# Mutations in a minibinder against ribosomal protein L27

The starting design was an 88-residue helical minibinder directed at eukaryotic 60S ribosomal protein L27. All structures and effects on binding described here were predicted computationally, not measured in a laboratory.

Target sequence: MKFLKTGKVVLLLGGRYAGKKAVIIKPHDDGTEGRAYGHALVCGLSKEPRKVTKRLGVKKLAKRSSLKAFVKVVNYQHLMPTRYSLTEVNLKSLVTPELLQNKDAKIAFRKEAKKLLEAKFKTGGNKWFFSKLRF

Starting design: DLRRLQRELDRLLERLPKKDRREVRRLMRNGFRILMRTRNPELREVVLEGMEDIIDDAEEILEEDGEPPSAARALRRLFRRVKRVVRS

Structure prediction before any mutation:
Amino acid sequence: MKFLKTGKVVLLLGGRYAGKKAVIIKPHDDGTEGRAYGHALVCGLSKEPRKVTKRLGVKKLAKRSSLKAFVKVVNYQHLMPTRYSLTEVNLKSLVTPELLQNKDAKIAFRKEAKKLLEAKFKTGGNKWFFSKLRF
Amino acid sequence: DLRRLQRELDRLLERLPKKDRREVRRLMRNGFRILMRTRNPELREVVLEGMEDIIDDAEEILEEDGEPPSAARALRRLFRRVKRVVRS
């Protein structure tokens, strides 16, 4: 499905991260072994960064640019695609076979994803993805 | 009203090939669910734009599957009505 491909920004509708934004890393339209339903590996923001300006000093810029990322497998029933995409951040390269199998792999993924996403935020691009969503 | 439009749209989406039908209909239902729950105009517009991407893809699928052009036009007309109701 063209609207559920890698890099598509989605809204989460259920679970711990209901109301949060995420980007699709790997879609599985026909399911996989153990998950017969359509689902996707997503990376999203559990805590959004604050607004920044070019006048900020280095210390304030770093503090306000701070965000928290999450990684999760989400059933298609619990997401809503948007028109936005985040393709400039190579999150797929961070995926390992162990990612969903142990806690340390998830922690390592989140740390690296945080670095990449903060760097993208500081460029000023993809502003909607980094904004707080109000329902 | 949005519930009536949702049911009409869902019926039109049944013309999709079986392989696409279930997930397209589910995602459109998710869009309507959000539209019925929020008053935030920015969020409603983002959701409408996401739903429109799904409609664009559905129109293309119907054309490629050999459905009459009237099927794709009916989808588009109905979605325009959804947009008008949401934006009113």
């Amino acid at each position: 499905m063209k609207f559920l491909k890698t890099g598509k920004v989605v809204l989460l509708l259920g679970g711990r991260y209901a109301g949060k934004k995420a980007v699709i890393i790997k879609p599985h339209d026909d399911g996989t072994e153990g998950r017969a339903y359509g689902h996707a590996l997503v990376c999203g923001l559990s805590k959004e960064p604050r607004k920044v300006t070019k006048r900020l000093g280095v210390k304030k810029l770093a503090k306000r640019s701070s965000l928290k990322a999450f990684v999760k497998v989400v059933n298609y029933q619990h997401l809503m695609p948007t028109r936005y995409s985040l393709t400039e951040v190579n999150l797929k390269s961070l995926v390992t076979p162990e990612l969903l199998q142990n806690k340390d792999a998830k922690i390592a993924f989140r740390k690296e994803a945080k670095k990449l996403l903060e760097a993208k935020f500081k460029t000023g691009g993809n502003k909607w993805f980094f904004s707080k969503l109000r329902f | 009203d949005l519930r009536r439009l949702q049911r009409e749209l869902d019926r039109l989406l049944e013309r999709l090939p079986k392989k696409d039908r279930r997930e397209v209909r589910r995602l459109m239902r998710n869009g309507f669910r959000i539209l019925m729950r929020t008053r935030n105009p920015e969020l409603r517009e983002v959701v409408l734009e996401g739903m429109e991407d799904i409609i664009d893809d559905a129109e293309e699928i119907l054309e490629e599957d050999g459905e009459p052009p009237s099927a794709a036009r009916a989808l588009r007309r109905l979605f325009r009505r959804v947009k008008r109701v949401v934006r009113s």

The binder lay against the target through its second and third helices. Its Val24, Leu27, Ile54 and Asp57 surrounded target Phe3, its Ile34 and Met51 met target Met80, and its Asn30 hydrogen-bonded to the target backbone at Gln77 and Leu79. Binder Leu43 and Val46 reached the target's C-terminal region, while Glu49, Asp53 and Glu60 formed salt bridges with target Arg83, Lys8 and Lys2, respectively. Each mutant was made from, and compared with, the best design so far, termed the parent.

## L27V

In the L27V mutant, predicted recognition of the target was about equal to that of the parent, which was retained. In helix 2, leucine had touched target Phe3, Leu4 and Leu79. Valine met Met80 and Pro81 instead, apparently an even exchange of hydrophobic contacts.

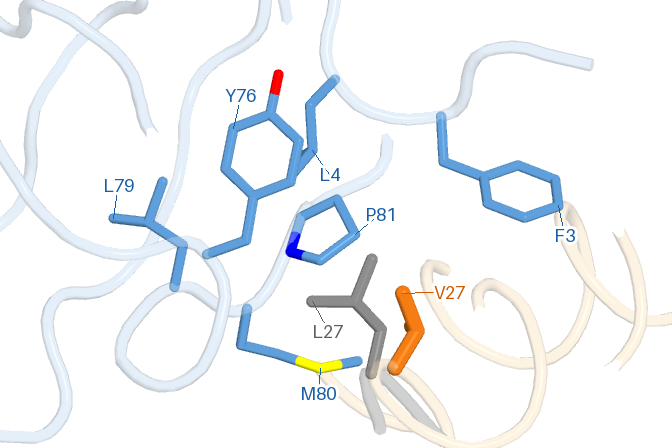
L27V beside target Phe3, Met80 and Pro81, with the old side chain gray, the new one orange and target residues blue. Each close-up shows one of several predicted models, with close polar atoms joined by dashes; the discussion ignores those that don't recur across predictions.

## N30F/G50L

Predicted binding with N30F/G50L worsened sharply, and the binder could not be placed reliably. Phenylalanine cannot reproduce the side-chain hydrogen bonds of Asn30, and leucine may have crowded target Met80 through Arg83, which Gly50 in helix 3 had grazed. Either mutation could have been responsible.

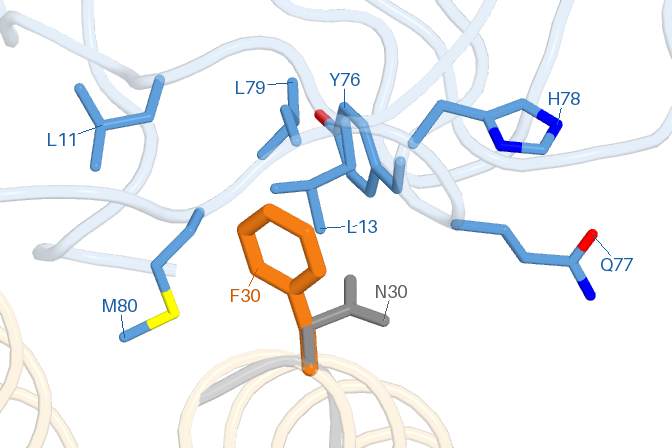
N30F, overlaid on the parent's pose, with target Leu13, Gln77 and Leu79.

## L27I/V46I

Set against the parent, L27I/V46I was predicted to underperform. Ile27 kept target Phe3 but traded Leu4 and Leu79 for Met80 and Pro81. In helix 3, Ile46 kept target Thr82 and Trp128 but lost Tyr84. Both sites remained hydrophobic, suggesting a problem of shape.

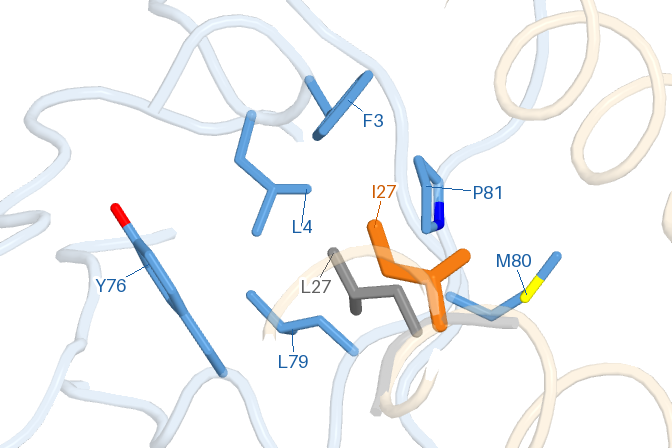
L27I among target Phe3, Leu4, Met80 and Pro81.

## T38F/E49F

Modelled recognition was poorer in T38F/E49F than in the parent. Loop residue Phe38 rested on target Phe135, which threonine had only brushed. Phe49 still touched target Arg83 but could not pair with its charge, a loss that may have outweighed the new aromatic contact.

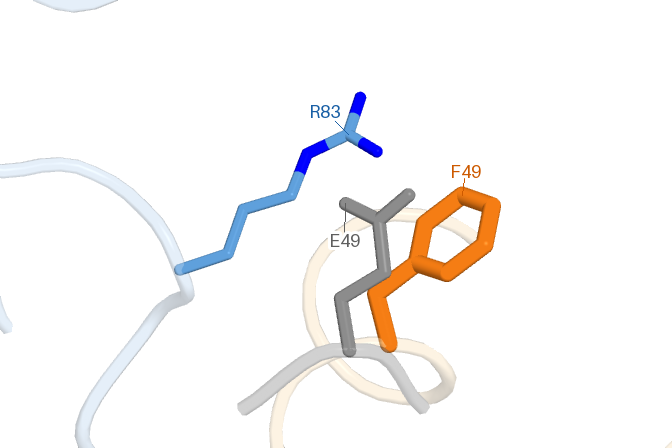
E49F beside target Arg83.

## N30G/E60M

Computed binding with N30G/E60M worsened, and no dependable arrangement emerged. The mutations removed both the amide that bonded to the target backbone and the helix 3 charge that paired with target Lys2, so their costs could not be separated.

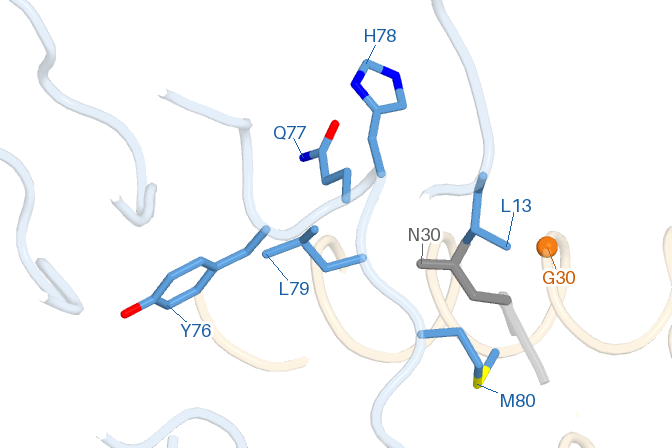
N30G near target Leu13, Gln77 and Leu79.

## N30L/R33L

N30L/R33L fell short of the parent in predicted binding, and its placement was uncertain. Arg33 in helix 2 had only skimmed target Leu13 and Gln77. Leucine resembles Asn30 in size but lacks its amide, making lost hydrogen bonds a plausible cause.

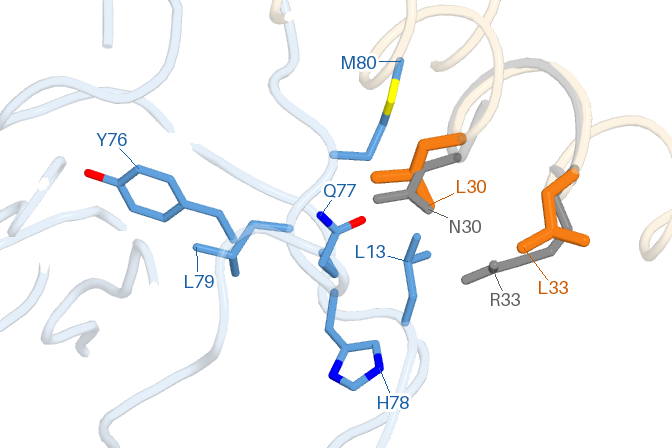
N30L and R33L with target Leu13 and Tyr76 through Met80.

## G31F

In the G31F mutant, predicted recognition was far poorer, with no well-defined binding position. Gly31 in helix 2 had lain just within reach of target Met80, probably leaving too little room for an aromatic ring.

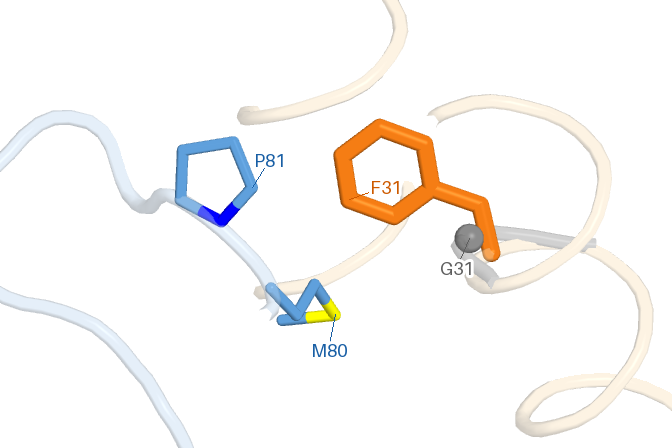
G31F beside target Met80 and Pro81.

## E49Y/G50H

Binding with E49Y/G50H was predicted to worsen greatly, and the complex could not be modelled with confidence. Tyrosine removed the charge facing target Arg83, while histidine added bulk near target Met80 and Pro81. As with N30F/G50L, crowding at binder position 50 was plausible but not isolated.

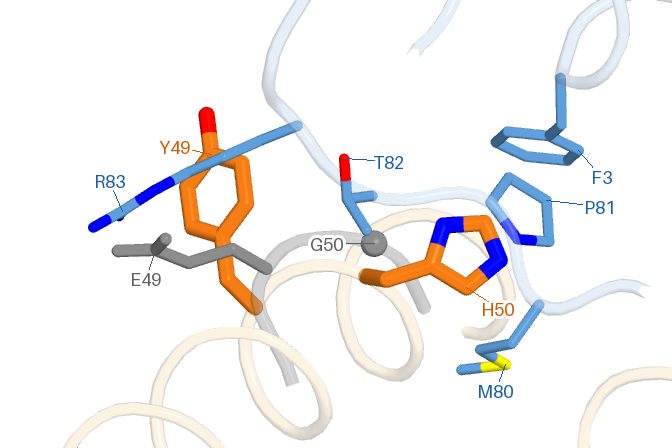
G50H and E49Y with target Phe3 and Met80 through Arg83.

## D65V

D65V far outperformed the parent in predicted binding and was carried forward. Neither residue at this helix 3 position touched the target consistently. Elsewhere, binder Arg33 gained a hydrogen bond to the target Gln77 backbone and binder Leu27 shifted from target Leu79 to Pro81, while binder Glu49 lost its salt bridge. These changes did not clearly explain the gain.

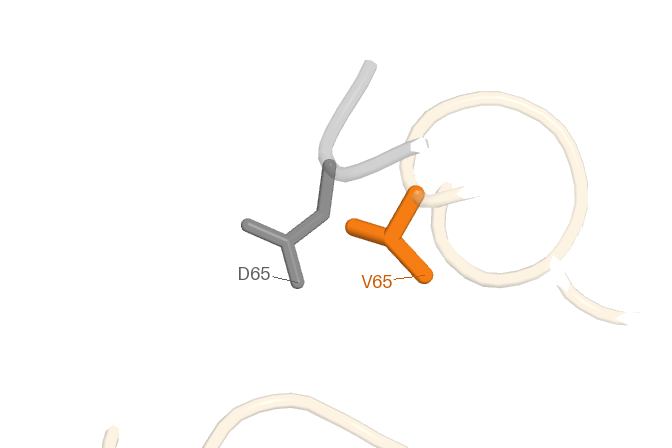
D65V, with no target residue close enough to be drawn.

## K19R/R37G

Predicted recognition in K19R/R37G was far poorer than in the new parent. Arg19 formed a salt bridge with target Asp30 where lysine had made no steady contact, but Gly37 gave up arginine's packing against target Phe135. Glycine may also have destabilized helix 2.

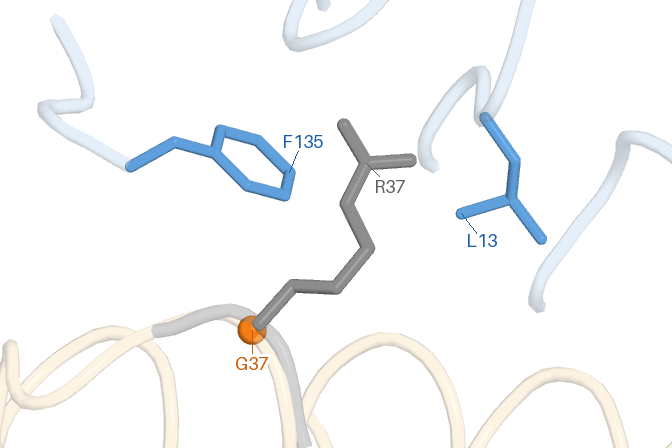
R37G near target Leu13 and Phe135.

## E42L

Modelled binding with E42L worsened. Glu42 in helix 3 had lightly touched target Trp128, whereas leucine found no steady partner. Binder Asn40 also lost its hydrogen bond to the target Arg134 backbone, suggesting that the neighboring loop had been disturbed.

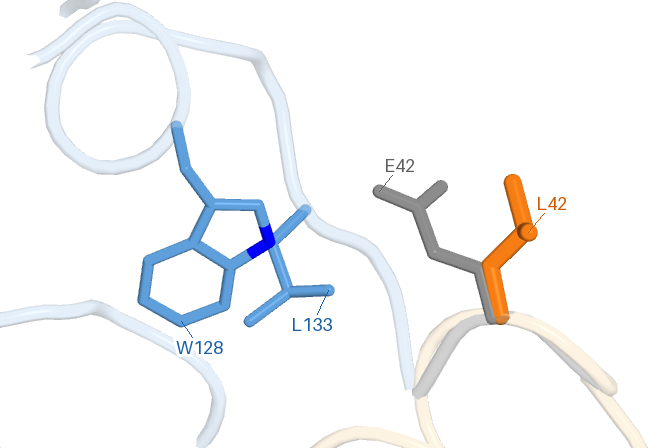
E42L near target Trp128 and Leu133.

## L27I/V47S

L27I/V47S was predicted to trail the parent by a wide margin and had no reliable placement. Leu27 had contacted target Met1, Phe3, Leu4 and Pro81, while Val47 in helix 3 bordered target Leu11 and Met80. Altered branching, a polar serine in nonpolar surroundings, or both may have spoiled the fit.

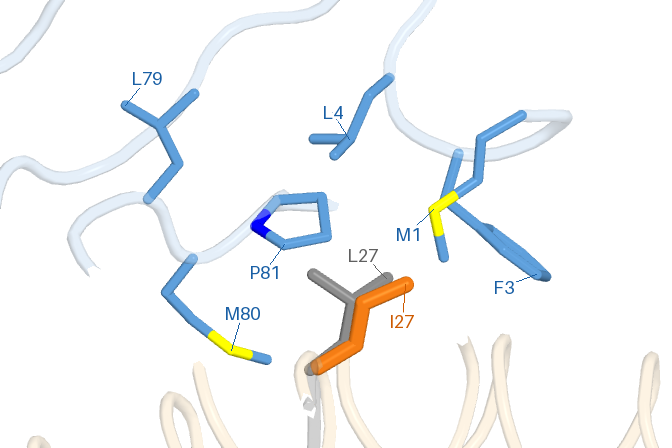
L27I, overlaid on the parent's pose, with target Met1, Phe3, Leu4 and Pro81.

## E23D

In the E23D mutant, computed recognition was about equal to that of the parent, which was kept. The shorter acid in helix 2 still rested on target Met1, suggesting that side-chain length mattered little here.

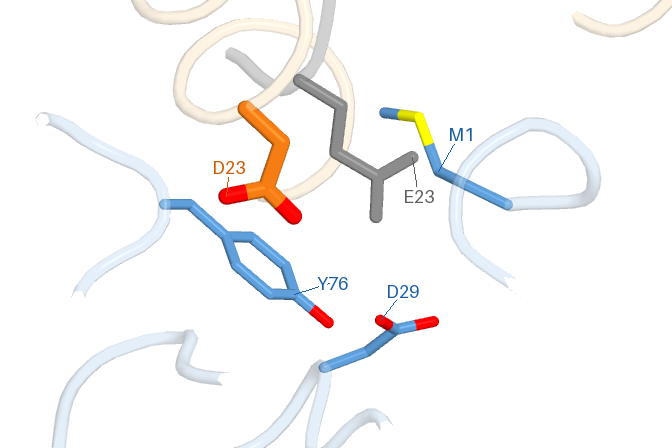
E23D with target Met1, Asp29 and Tyr76.

## N30S

Predicted binding with N30S worsened sharply. Serine retained hydrogen bonds to the target backbone at Gln77 and Leu79 but lost the one to Tyr76, along with packing against target Leu13 and Gln77. This single mutation suggested that polarity alone was insufficient and that the site favored the longer reach of asparagine's amide.

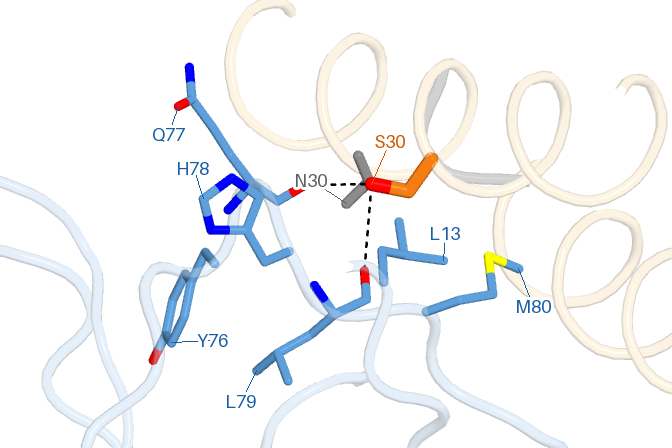
N30S beside target Leu13 and Tyr76 through Met80.

## E23F

E23F roughly matched the parent in predicted binding and was not adopted. The ring kept target Met1 and added Asp29 and Tyr76, but binder Arg26 and Arg33 lost their respective interactions with target Tyr76 and Gln77, possibly cancelling the benefit.

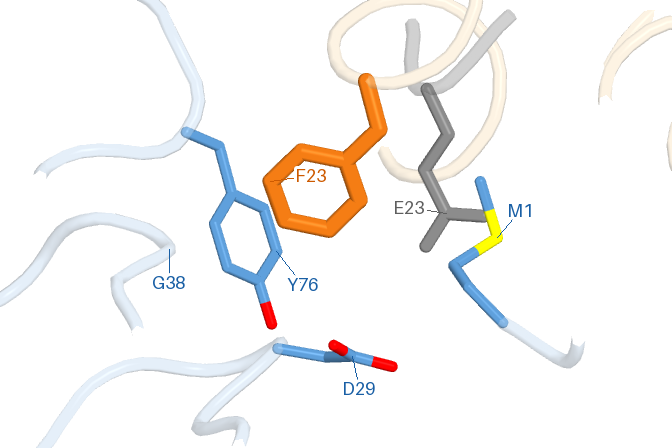
E23F among target Met1, Asp29, Gly38 and Tyr76.

## E49D/D53L

Predicted recognition was greatly improved in E49D/D53L, which became the parent. Previously, Glu49 had made a backbone hydrogen bond with target Arg83, and Asp53 had supplied the salt bridge. Now Asp49 paired with the charge while Leu53 lay against the same arginine, a combination that may suit its charged tip and aliphatic stem. Binder Glu23 and Glu42 also gained hydrogen bonds to target Gly38 and Trp128, respectively. Neither mutation was tested alone.

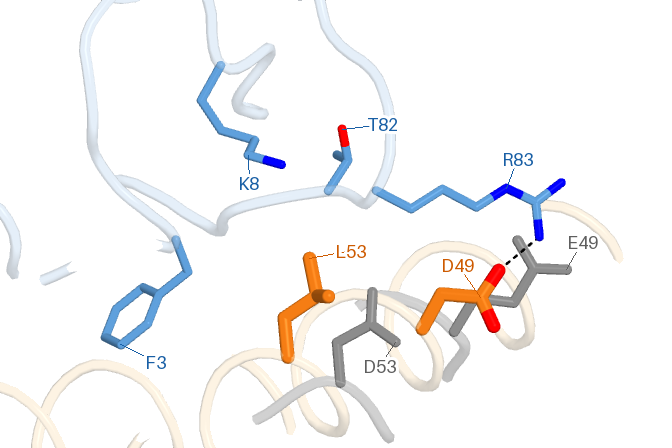
D53L and E49D with target Phe3, Lys8, Thr82 and Arg83.

## R26T/L43E

Computed binding with R26T/L43E worsened severely. In helix 2, Thr26 settled against target Gln77, which arginine had scarcely reached. Glu43 kept leucine's neighbors, target Leu133 and Phe135, but placed a charge against them, probably at a cost. The hydrogen bonds from binder Glu23 and Asn40 to the target backbone also disappeared.

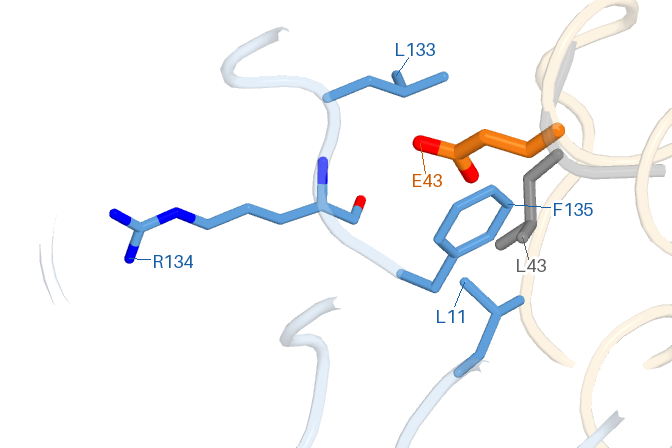
L43E beside target Leu11, Leu133, Arg134 and Phe135.

## T38Y/D57Y

T38Y/D57Y was predicted to outperform the parent and was carried forward. Tyr38 turned threonine's marginal contact with target Phe135 into packing, and Tyr57 added target Met1 to aspartate's contact with Phe3. Binder Arg22 also gained a hydrogen bond to the target Ala36 backbone. The rings plausibly covered more nonpolar surface, although their contributions were not separated.

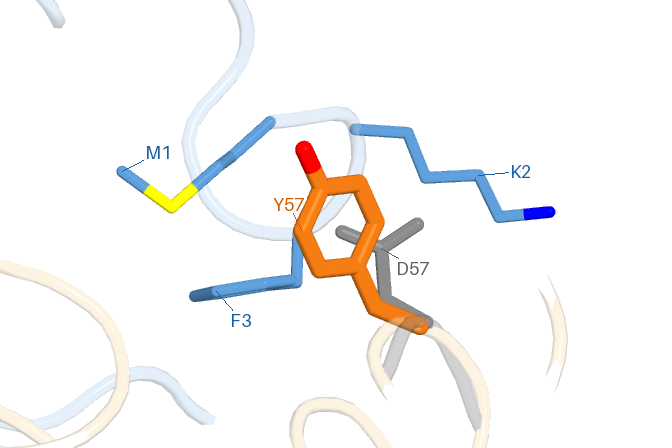
D57Y beside target Met1, Lys2 and Phe3.

## T38Y/E49D/D53L/D57Y/D65V

The best design combined T38Y/E49D/D53L/D57Y/D65V. It was predicted to bind far better than the starting design, through a confidently modelled interface.

Final design: DLRRLQRELDRLLERLPKKDRREVRRLMRNGFRILMRYRNPELREVVLDGMELIIDYAEEILEEVGEPPSAARALRRLFRRVKRVVRS

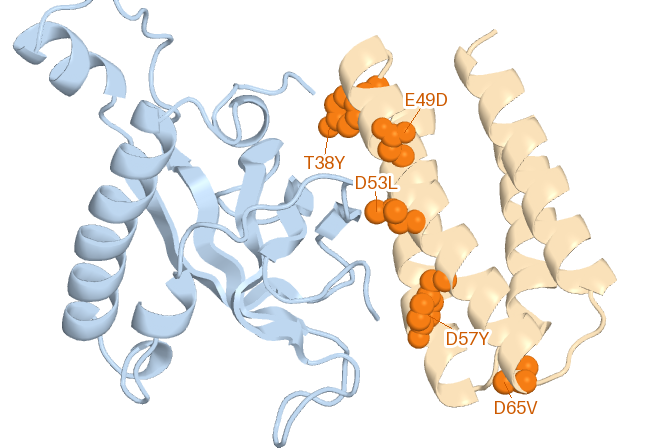
The final complex, with the target pale blue, the binder pale orange and side chains that differ from the start as orange spheres.

The predictions favored a binder with asparagine at position 30, bonded to the target backbone at Tyr76, Gln77 and Leu79 and flanked by hydrophobic packing. Binder Leu27, Leu53, Ile54 and Tyr57 enclosed target Phe3, while binder Ile34, Val47 and Met51 covered target Met80. Binder Tyr38, Leu43 and Val46 supplied aromatic or aliphatic surfaces for the target's Trp128, Leu133 and Phe135 patch. Target Arg83 was best served by binder Asp49 together with Leu53, and binder Glu60 paired with target Lys2. Valine was favored over aspartate at binder position 65 despite making no steady contact, whereas position 23 tolerated both a shorter acid and a ring.

The predictions argued against replacing binder Asn30, putting a bulky ring at Gly31 or exchanging Glu42 for leucine. On the weaker evidence of paired mutations, they also disfavored bulk at binder position 50, isoleucine at 27, aromatic residues at 49, glycine at 37, and charged or polar replacements for Leu43 and Val47.